Side-chain substitutions in a minibinder against a fused MFS/spermidine synthase

The target, an Actinomycetes fused MFS/spermidine synthase or possibly one domain of it: MARSSSSRDISFETDFSSARIRWDGPRATLFLDGVESSAVDTSDPTYLEFEYMQHMSVIAHSWLGTLRRFRALHVGGAACALACAWSRQYPQSRHVAVEIDGTLAARVRQYFPIPKAPQVKIRVGDGRVVLESTREGTFDVIVRDAFAAGVTPGHLRTVEFARQVRRVLSPSGVCLVNCAHGGPANARQDVAALQEVFPFVATIQDPKVGRGGRRGNVVAVACADSVVDADNIDRALRMLALPARITRPTELKRWVAGCPPLMDEQVGYPASP

The starting design, a 71-residue minibinder: MSSEEEREIERLRRIFERIRGFSLGDQLFILNQQLHRVERSGLSESTKRKLQRLLREEMERVEREMERERR

Backbone model:
Amino acid sequence: MARSSSSRDISFETDFSSARIRWDGPRATLFLDGVESSAVDTSDPTYLEFEYMQHMSVIAHSWLGTLRRFRALHVGGAACALACAWSRQYPQSRHVAVEIDGTLAARVRQYFPIPKAPQVKIRVGDGRVVLESTREGTFDVIVRDAFAAGVTPGHLRTVEFARQVRRVLSPSGVCLVNCAHGGPANARQDVAALQEVFPFVATIQDPKVGRGGRRGNVVAVACADSVVDADNIDRALRMLALPARITRPTELKRWVAGCPPLMDEQVGYPASP
Amino acid sequence: MSSEEEREIERLRRIFERIRGFSLGDQLFILNQQLHRVERSGLSESTKRKLQRLLREEMERVEREMERERR
Repeated sequence: MARSSSSRDISFETDFSSARIRWDGPRATLFLDGVESSAVDTSDPTYLEFEYMQHMSVIAHSWLGTLRRFRALHVGGAACALACAWSRQYPQSRHVAVEIDGTLAARVRQYFPIPKAPQVKIRVGDGRVVLESTREGTFDVIVRDAFAAGVTPGHLRTVEFARQVRRVLSPSGVCLVNCAHGGPANARQDVAALQEVFPFVATIQDPKVGRGGRRGNVVAVACADSVVDADNIDRALRMLALPARITRPTELKRWVAGCPPLMDEQVGYPASP
Repeated sequence: MSSEEEREIERLRRIFERIRGFSLGDQLFILNQQLHRVERSGLSESTKRKLQRLLREEMERVEREMERERR
């Protein structure tokens, strides 16, 4: 029994993309330039359809342990799916989402059940600039889930970016990074930049991604030593409907294989006047 | 009681036992993912209702434990 998928779709132009929202019952999927970028179940926003968001959530739940209060900065994340899910599970959590695309930022509240400020605040701006203007220790979780025109902007992938993330994180805080990998994308660069700054870096990744042209996501976690329990994370990842495994720091260094990290100068940041 | 139903109940009970040592947040997250898996499955409606009831009961147990920790 087929439904007409196009009869309920909403399309609009954003500052950087052509956006389309498709509904399948209570589930809404946001496409940016034809690519699935976010999905929210409006009947249960705590359900996360995208695997990388599930991976990030397992890390966050494991990291929190018995705590219920935390402050999160989301750089990107389109429809705020993670903020929607986490704020509902943890009502005492507070979220700031930074979105460079002002038109997209204005429209996502119309279609997705994003909690109102102060629980979830949406700021229009560049995630790097927001971090630079943020006091040290302000956030307990920083998520990078940023794409513009299908790629993560270079100035959000550098060692200098990672240093700003480390500075803004509380001492026991965690950074979660969604990296594209395979084809033209090289997540080794993202991991290398994190390894320059953080004593603990681990990933959740499919070893087949990046081989034979296969594309996918690599999720990285970066933090101080003893902030996360990799064994606990790994056990929980194995219980997902599509099970996953953690790649621990020693194996990850071998996988990076000395790939040099990106620096601001290589990506032209700051941009010339 | 079908053998399909028996296998699925056994599968869920094993999941409940295996996750008991995780953080309560992970327990609740994993259970909710299972609830949506069951909802979207090709299982019979009778089997779905039984599995959903088991999952909701376990989720309620976890939620009560989380509420006690909030105090």

The binder's second helix lies across target helix residues Q54 to S62 and reaches a loop bearing D44, T46 and Y47. Its first helix and the following loop meet target R235, A236 and M239, and its third helix meets target R68. All structures and binding effects described here are model predictions, not experimental findings. Substitutions are always in the binder, and the residues they contact belong to the target.

1. The first candidate combines I15L and Q33V. In the starting design, I15 rests on M239 and Q33 lies against Y47 and Q54. The pair is predicted to weaken binding greatly. No reliable pose emerges, so contacts cannot explain the loss, and the starting design remains the current lead.

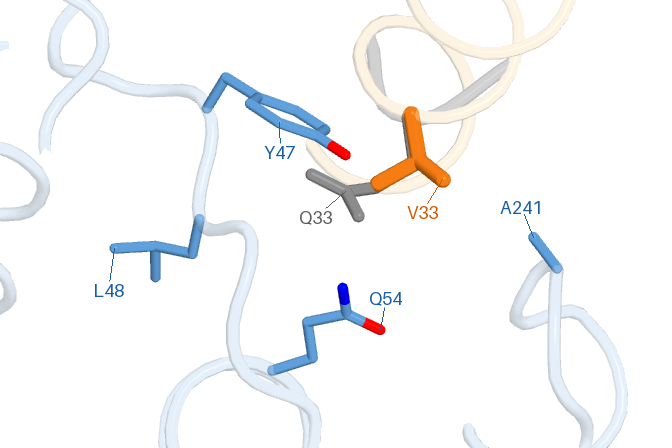
Q33V laid onto the starting pose, with the old side chain gray, the new one orange, and target Y47, L48, Q54 and A241 blue. Dashes in these pictures mark polar contacts in a single prediction; the description keeps to bonds found in a majority of the models.

2. F22I and F29Y alter two aromatic residues: F22 touches R235, A236 and M239, while F29 sits among L48, Q54, S57, V58, H61 and L240. Weaker binding is predicted, and neither is kept. I22 retains the same partners, but Y29 loses L48, Q54 and L240. The added hydroxyl may suit this largely nonpolar pocket poorly, although F22I could also contribute.

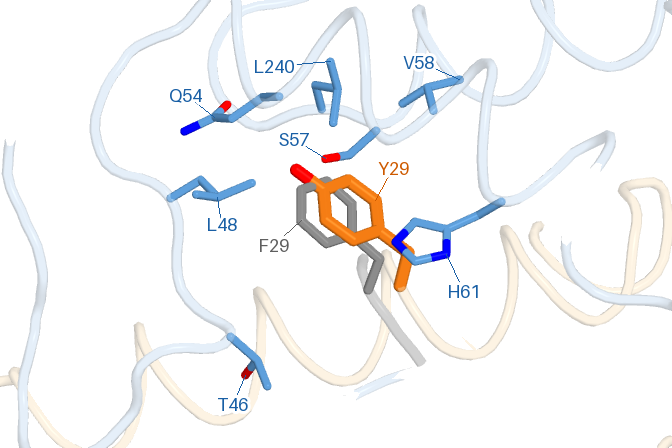
F29Y among target L48, Q54, S57, V58, H61 and L240.

3. In the third helix, E69V and R70L replace a glutamate that forms a salt bridge with R68 and an arginine that lies against it. Together they are predicted to strengthen binding, and this candidate becomes the current lead. Both new side chains touch target T66, and L70 also contacts R68 and hydrogen-bonds to it through its own backbone. Nonpolar contact and the removal of a positive charge beside R68 may outweigh the lost salt bridge.

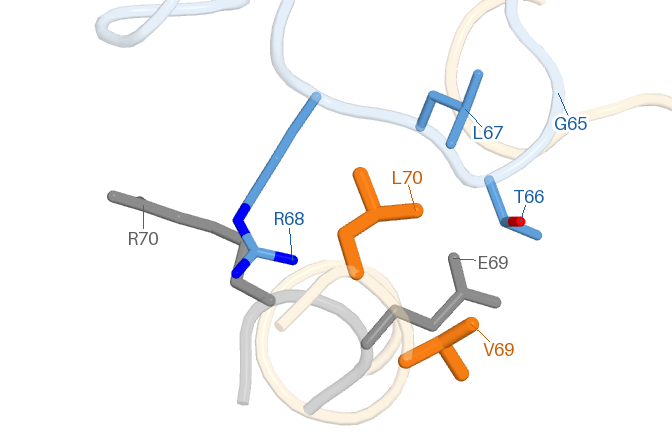
E69V and R70L beside target G65, T66, L67 and R68.

4. G25R is paired with Q33T. The G25 backbone hydrogen-bonds to Q89, while Q33 touches Y47 and Q54 and, in the current lead, bonds to the L48 backbone. Predicted binding weakens sharply, and the candidate is set aside. R25 reaches H61 and Y90, T33 only grazes its neighbours, and binder D26 loses contact with target V58 and H61. The bulkier arginine and shorter threonine may together unsettle the helix.

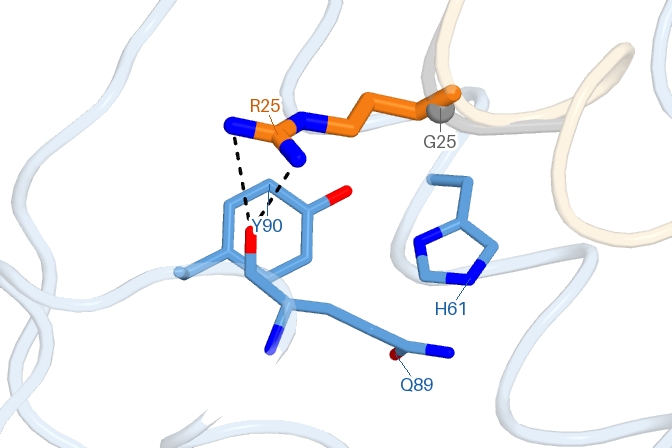
G25R near target H61, Q89 and Y90.

5. The next candidate carries D26V and Q34H. D26 touches V58, H61 and A236 and hydrogen-bonds to S62, whereas Q34 scarcely reaches M239 and A241. The substitutions are predicted to strengthen binding, and both enter the current lead. V26 rests on H61 and S62, while H34 hydrogen-bonds to the backbone of M239 and A241 and lies against L240 and A241. The gain may come from this new anchorage, from no longer having to bury a carboxylate, or from both.

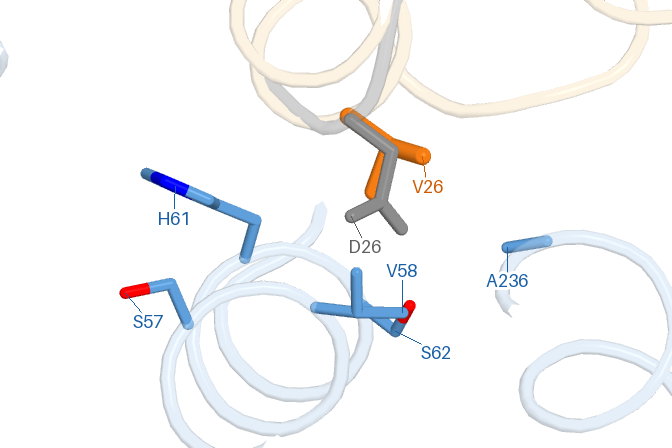
D26V with target S57, V58, H61, S62 and A236.

6. G25R returns alongside N32K. G25 now only skims H61, Q89 and Y90, and N32 hydrogen-bonds to D44 and T46. Predicted binding is essentially unchanged, so the current lead stands. R25 contacts H61 and Y90 and bonds to the Q89 backbone, while K32 forms a salt bridge with D44 and keeps a bond to T46. The cost of ordering and desolvating long, charged side chains may cancel these additions.

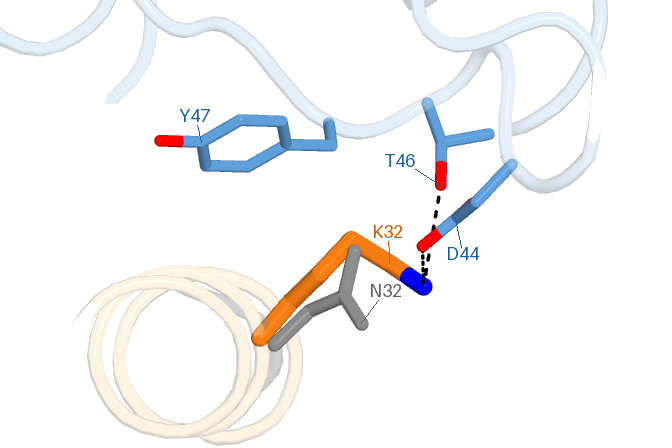
N32K beside target D44, T46 and Y47.

7. V26T and R40D change a valine that touches H61 and S62 and an arginine that lies on Y47, near the like charge of R27. The predicted effect is neutral, and neither is retained. D40 forms a salt bridge with R27, but T26 makes only marginal contact. The two effects could offset each other, or both could be small.

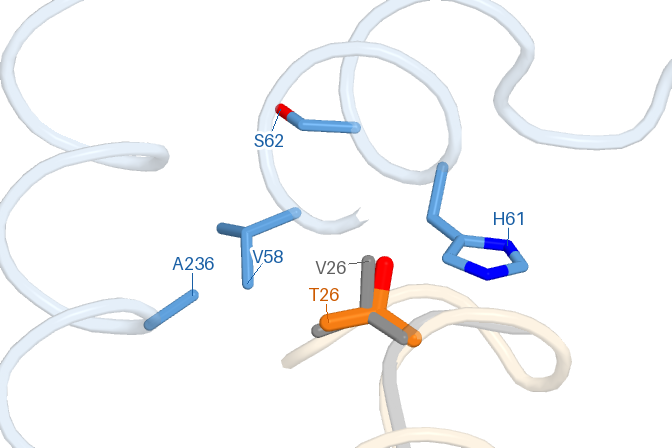
V26T with target V58, H61, S62 and A236.

8. L28E and F29N affect adjacent residues: L28 brushes Q89, and F29 fills the pocket between L48, V58, H61 and L240. This candidate is predicted to weaken binding severely and is discarded. E28 stays peripheral, N29 keeps only H61, and binder Q33 loses target Y47 and L48. Emptying the pocket of its aromatic ring is the likeliest cause.

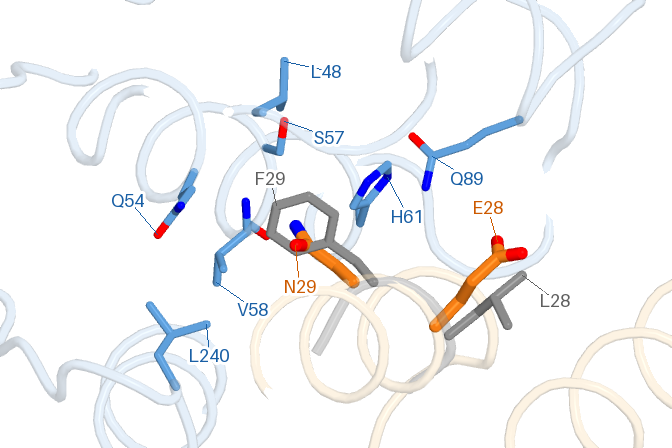
F29N and L28E with target L48, Q54, S57, V58, H61, Q89 and L240.

9. F22L accompanies Q33T. In the current lead, F22 lies against N232, R235 and A236, and Q33 engages Y47, Q54 and the L48 backbone. The prediction shows little change in binding, and the current lead is kept. L22 preserves the same partners, while T33 bonds instead to the A241 backbone, which may compensate. Q33T and G25R are thus each tolerated in other pairings, so the loss in candidate 4 may reflect their combination or the earlier background.

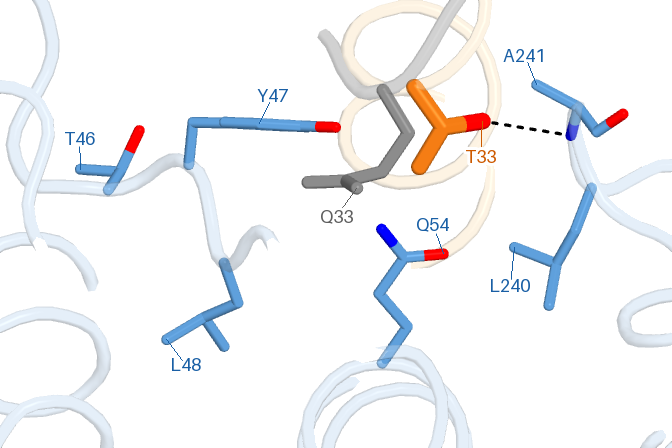
Q33T among target T46, Y47, L48, Q54, L240 and A241.

10. V26T is now combined with L70Q, replacing the valine on H61 and S62 and the leucine on R68. Binding is predicted to stay about level, and neither is adopted. T26 again makes only faint contact, and Q70 still lies against R68. Position 70 therefore seems not to require a strictly nonpolar side chain.

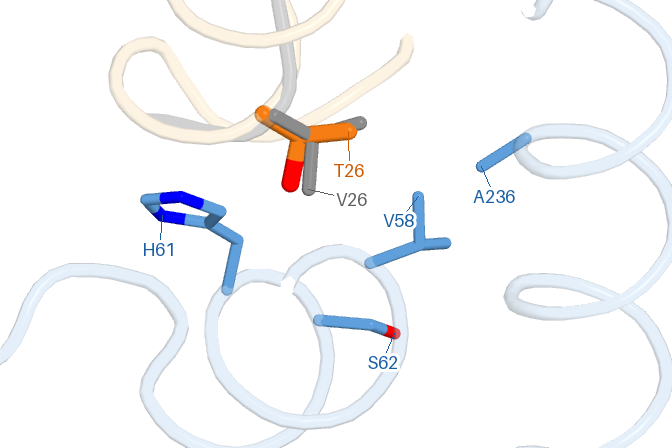
V26T beside target V58, H61, S62 and A236.

11. Q33F and R40H replace two residues that touch Y47, with Q33 also meeting Q54 and the L48 backbone. A large weakening of binding is predicted, leaving the current lead in place. F33 contacts Q54, L240 and L242 without the backbone bond, H40 hardly reaches R27, and binder F29 loses target L48. A rigid ring at position 33 may crowd the neighbouring pocket, although lost Y47 contact at either position could also matter.

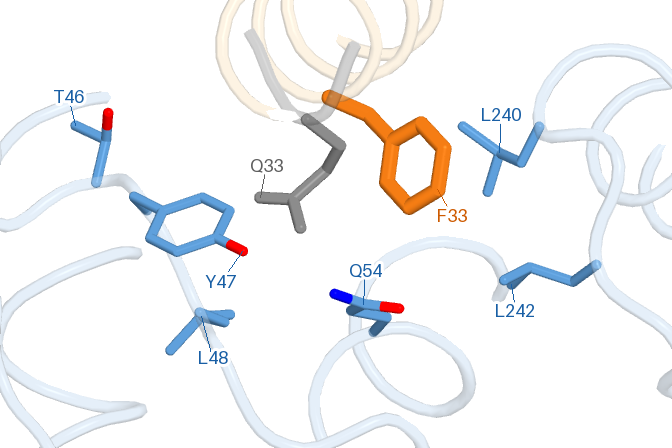
Q33F among target T46, Y47, L48, Q54, L240 and L242.

12. V26P and N32S alter the valine resting on H61 and S62 and the asparagine bonded to D44 and T46. The pair is predicted to weaken binding and is dropped. S32 keeps the same hydrogen-bond partners, whereas P26 touches only H61. Proline may distort the early part of the helix, but its effect cannot be separated from that of the shorter serine.

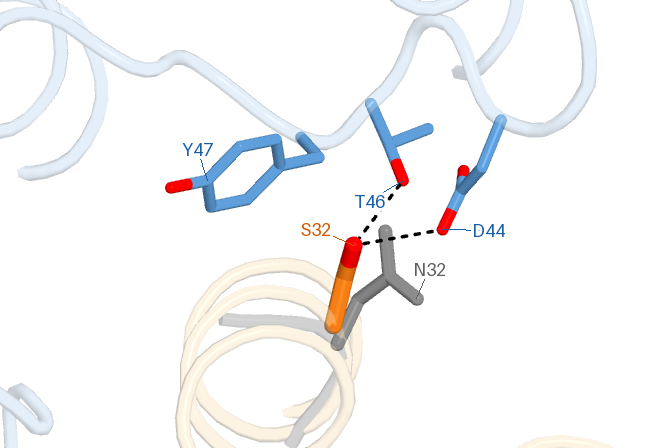
N32S beside target D44, T46 and Y47.

13. I19R and F29W change an isoleucine lying on M239 and the phenylalanine seated between L48, V58, H61 and L240. Predicted binding is much weaker, so neither is carried forward. R19 nearly loses M239, and W29 keeps most of the pocket but not L48. Binder V26 and I30 also lose target S62 and A236, respectively. The larger ring may wedge the helix outward, and a charge probably suits the methionine surface poorly.

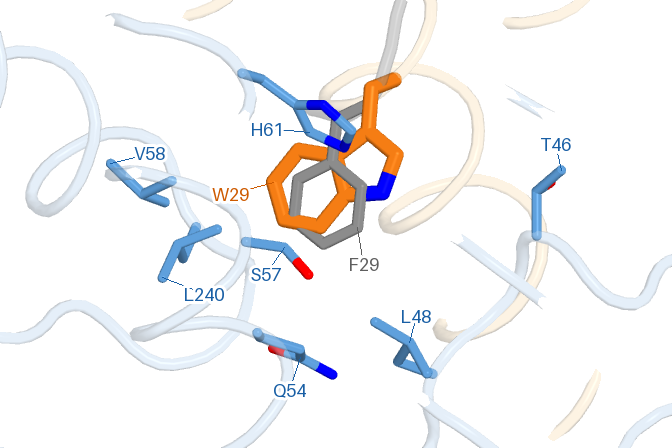
F29W among target L48, Q54, S57, V58, H61 and L240.

14. L28E reappears with N32D, at positions where L28 grazes Q89 and N32 bonds to D44 and T46. These substitutions are predicted to weaken binding, and the current lead holds. E28 gains a hydrogen bond to Q89, but D32 gives up the asparagine's bonds and places a negative charge beside D44. Repulsion there is a plausible explanation.

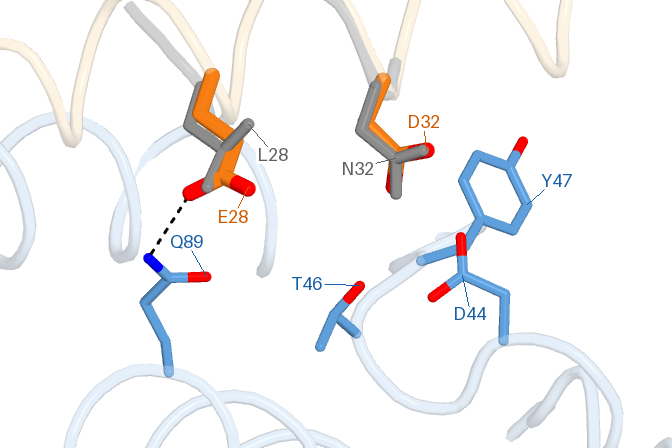
N32D and L28E with target D44, T46, Y47 and Q89.

15. I19M and R37E replace the isoleucine on M239 and an arginine lying against A241 and L242. No appreciable change in binding is predicted, and the candidate is not adopted. M19 still touches M239, while E37 keeps A241 and hydrogen-bonds to Y47. Position 19 appears to accept another nonpolar residue, and position 37 either charge.

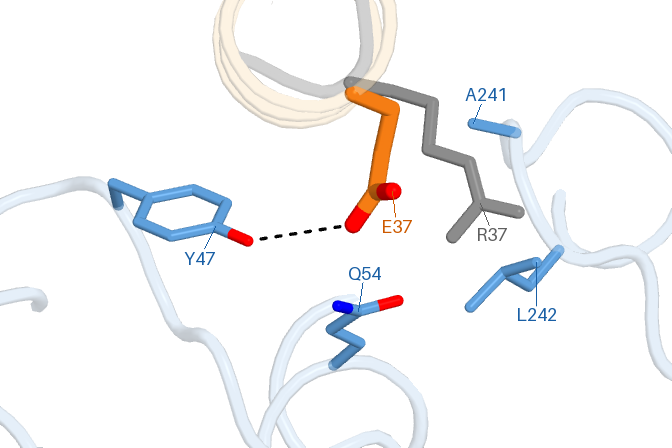
R37E with target Y47, Q54, A241 and L242.

The best design overall is candidate 5, which carries D26V, Q34H, E69V and R70L and is predicted to bind far more strongly than the starting design.

Its sequence: MSSEEEREIERLRRIFERIRGFSLGVQLFILNQHLHRVERSGLSESTKRKLQRLLREEMERVEREMERVLR

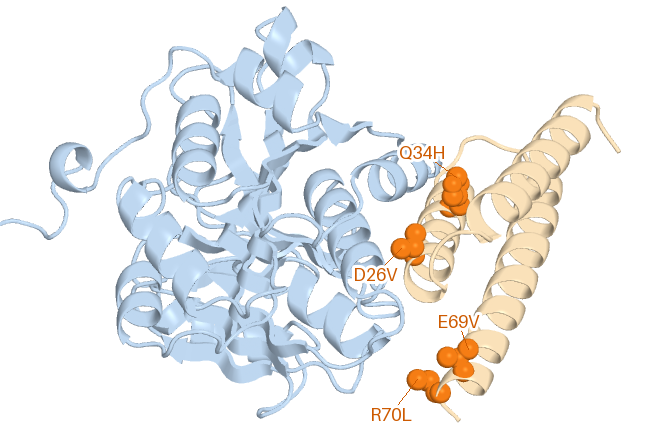
The final complex, with the target pale blue, the binder pale orange, and the side chains that differ from the start as orange spheres.

The predictions favor a binder whose second helix seats phenylalanine 29 in the target pocket formed by L48, Q54, S57, V58, H61 and L240. Around it, they favor nonpolar side chains at binder positions 15, 19, 22 and 30, facing the target surface around A236 and M239. A small uncharged residue at 26 is favored together with histidine at 34, which bonds to the target backbone. Position 32 suits a hydrogen-bond donor for target D44 and T46, position 33 suits glutamine, and uncharged residues at 69 and 70 suit the region around target R68.

Because every substitution is tested in a pair, the cautions are inferences. The predictions argue against tyrosine, tryptophan or asparagine at 29, valine or phenylalanine at 33, aspartate at 32, proline at 26 and arginine at 19. Candidates that add salt bridges to target R27 or D44 show no predicted gain in binding.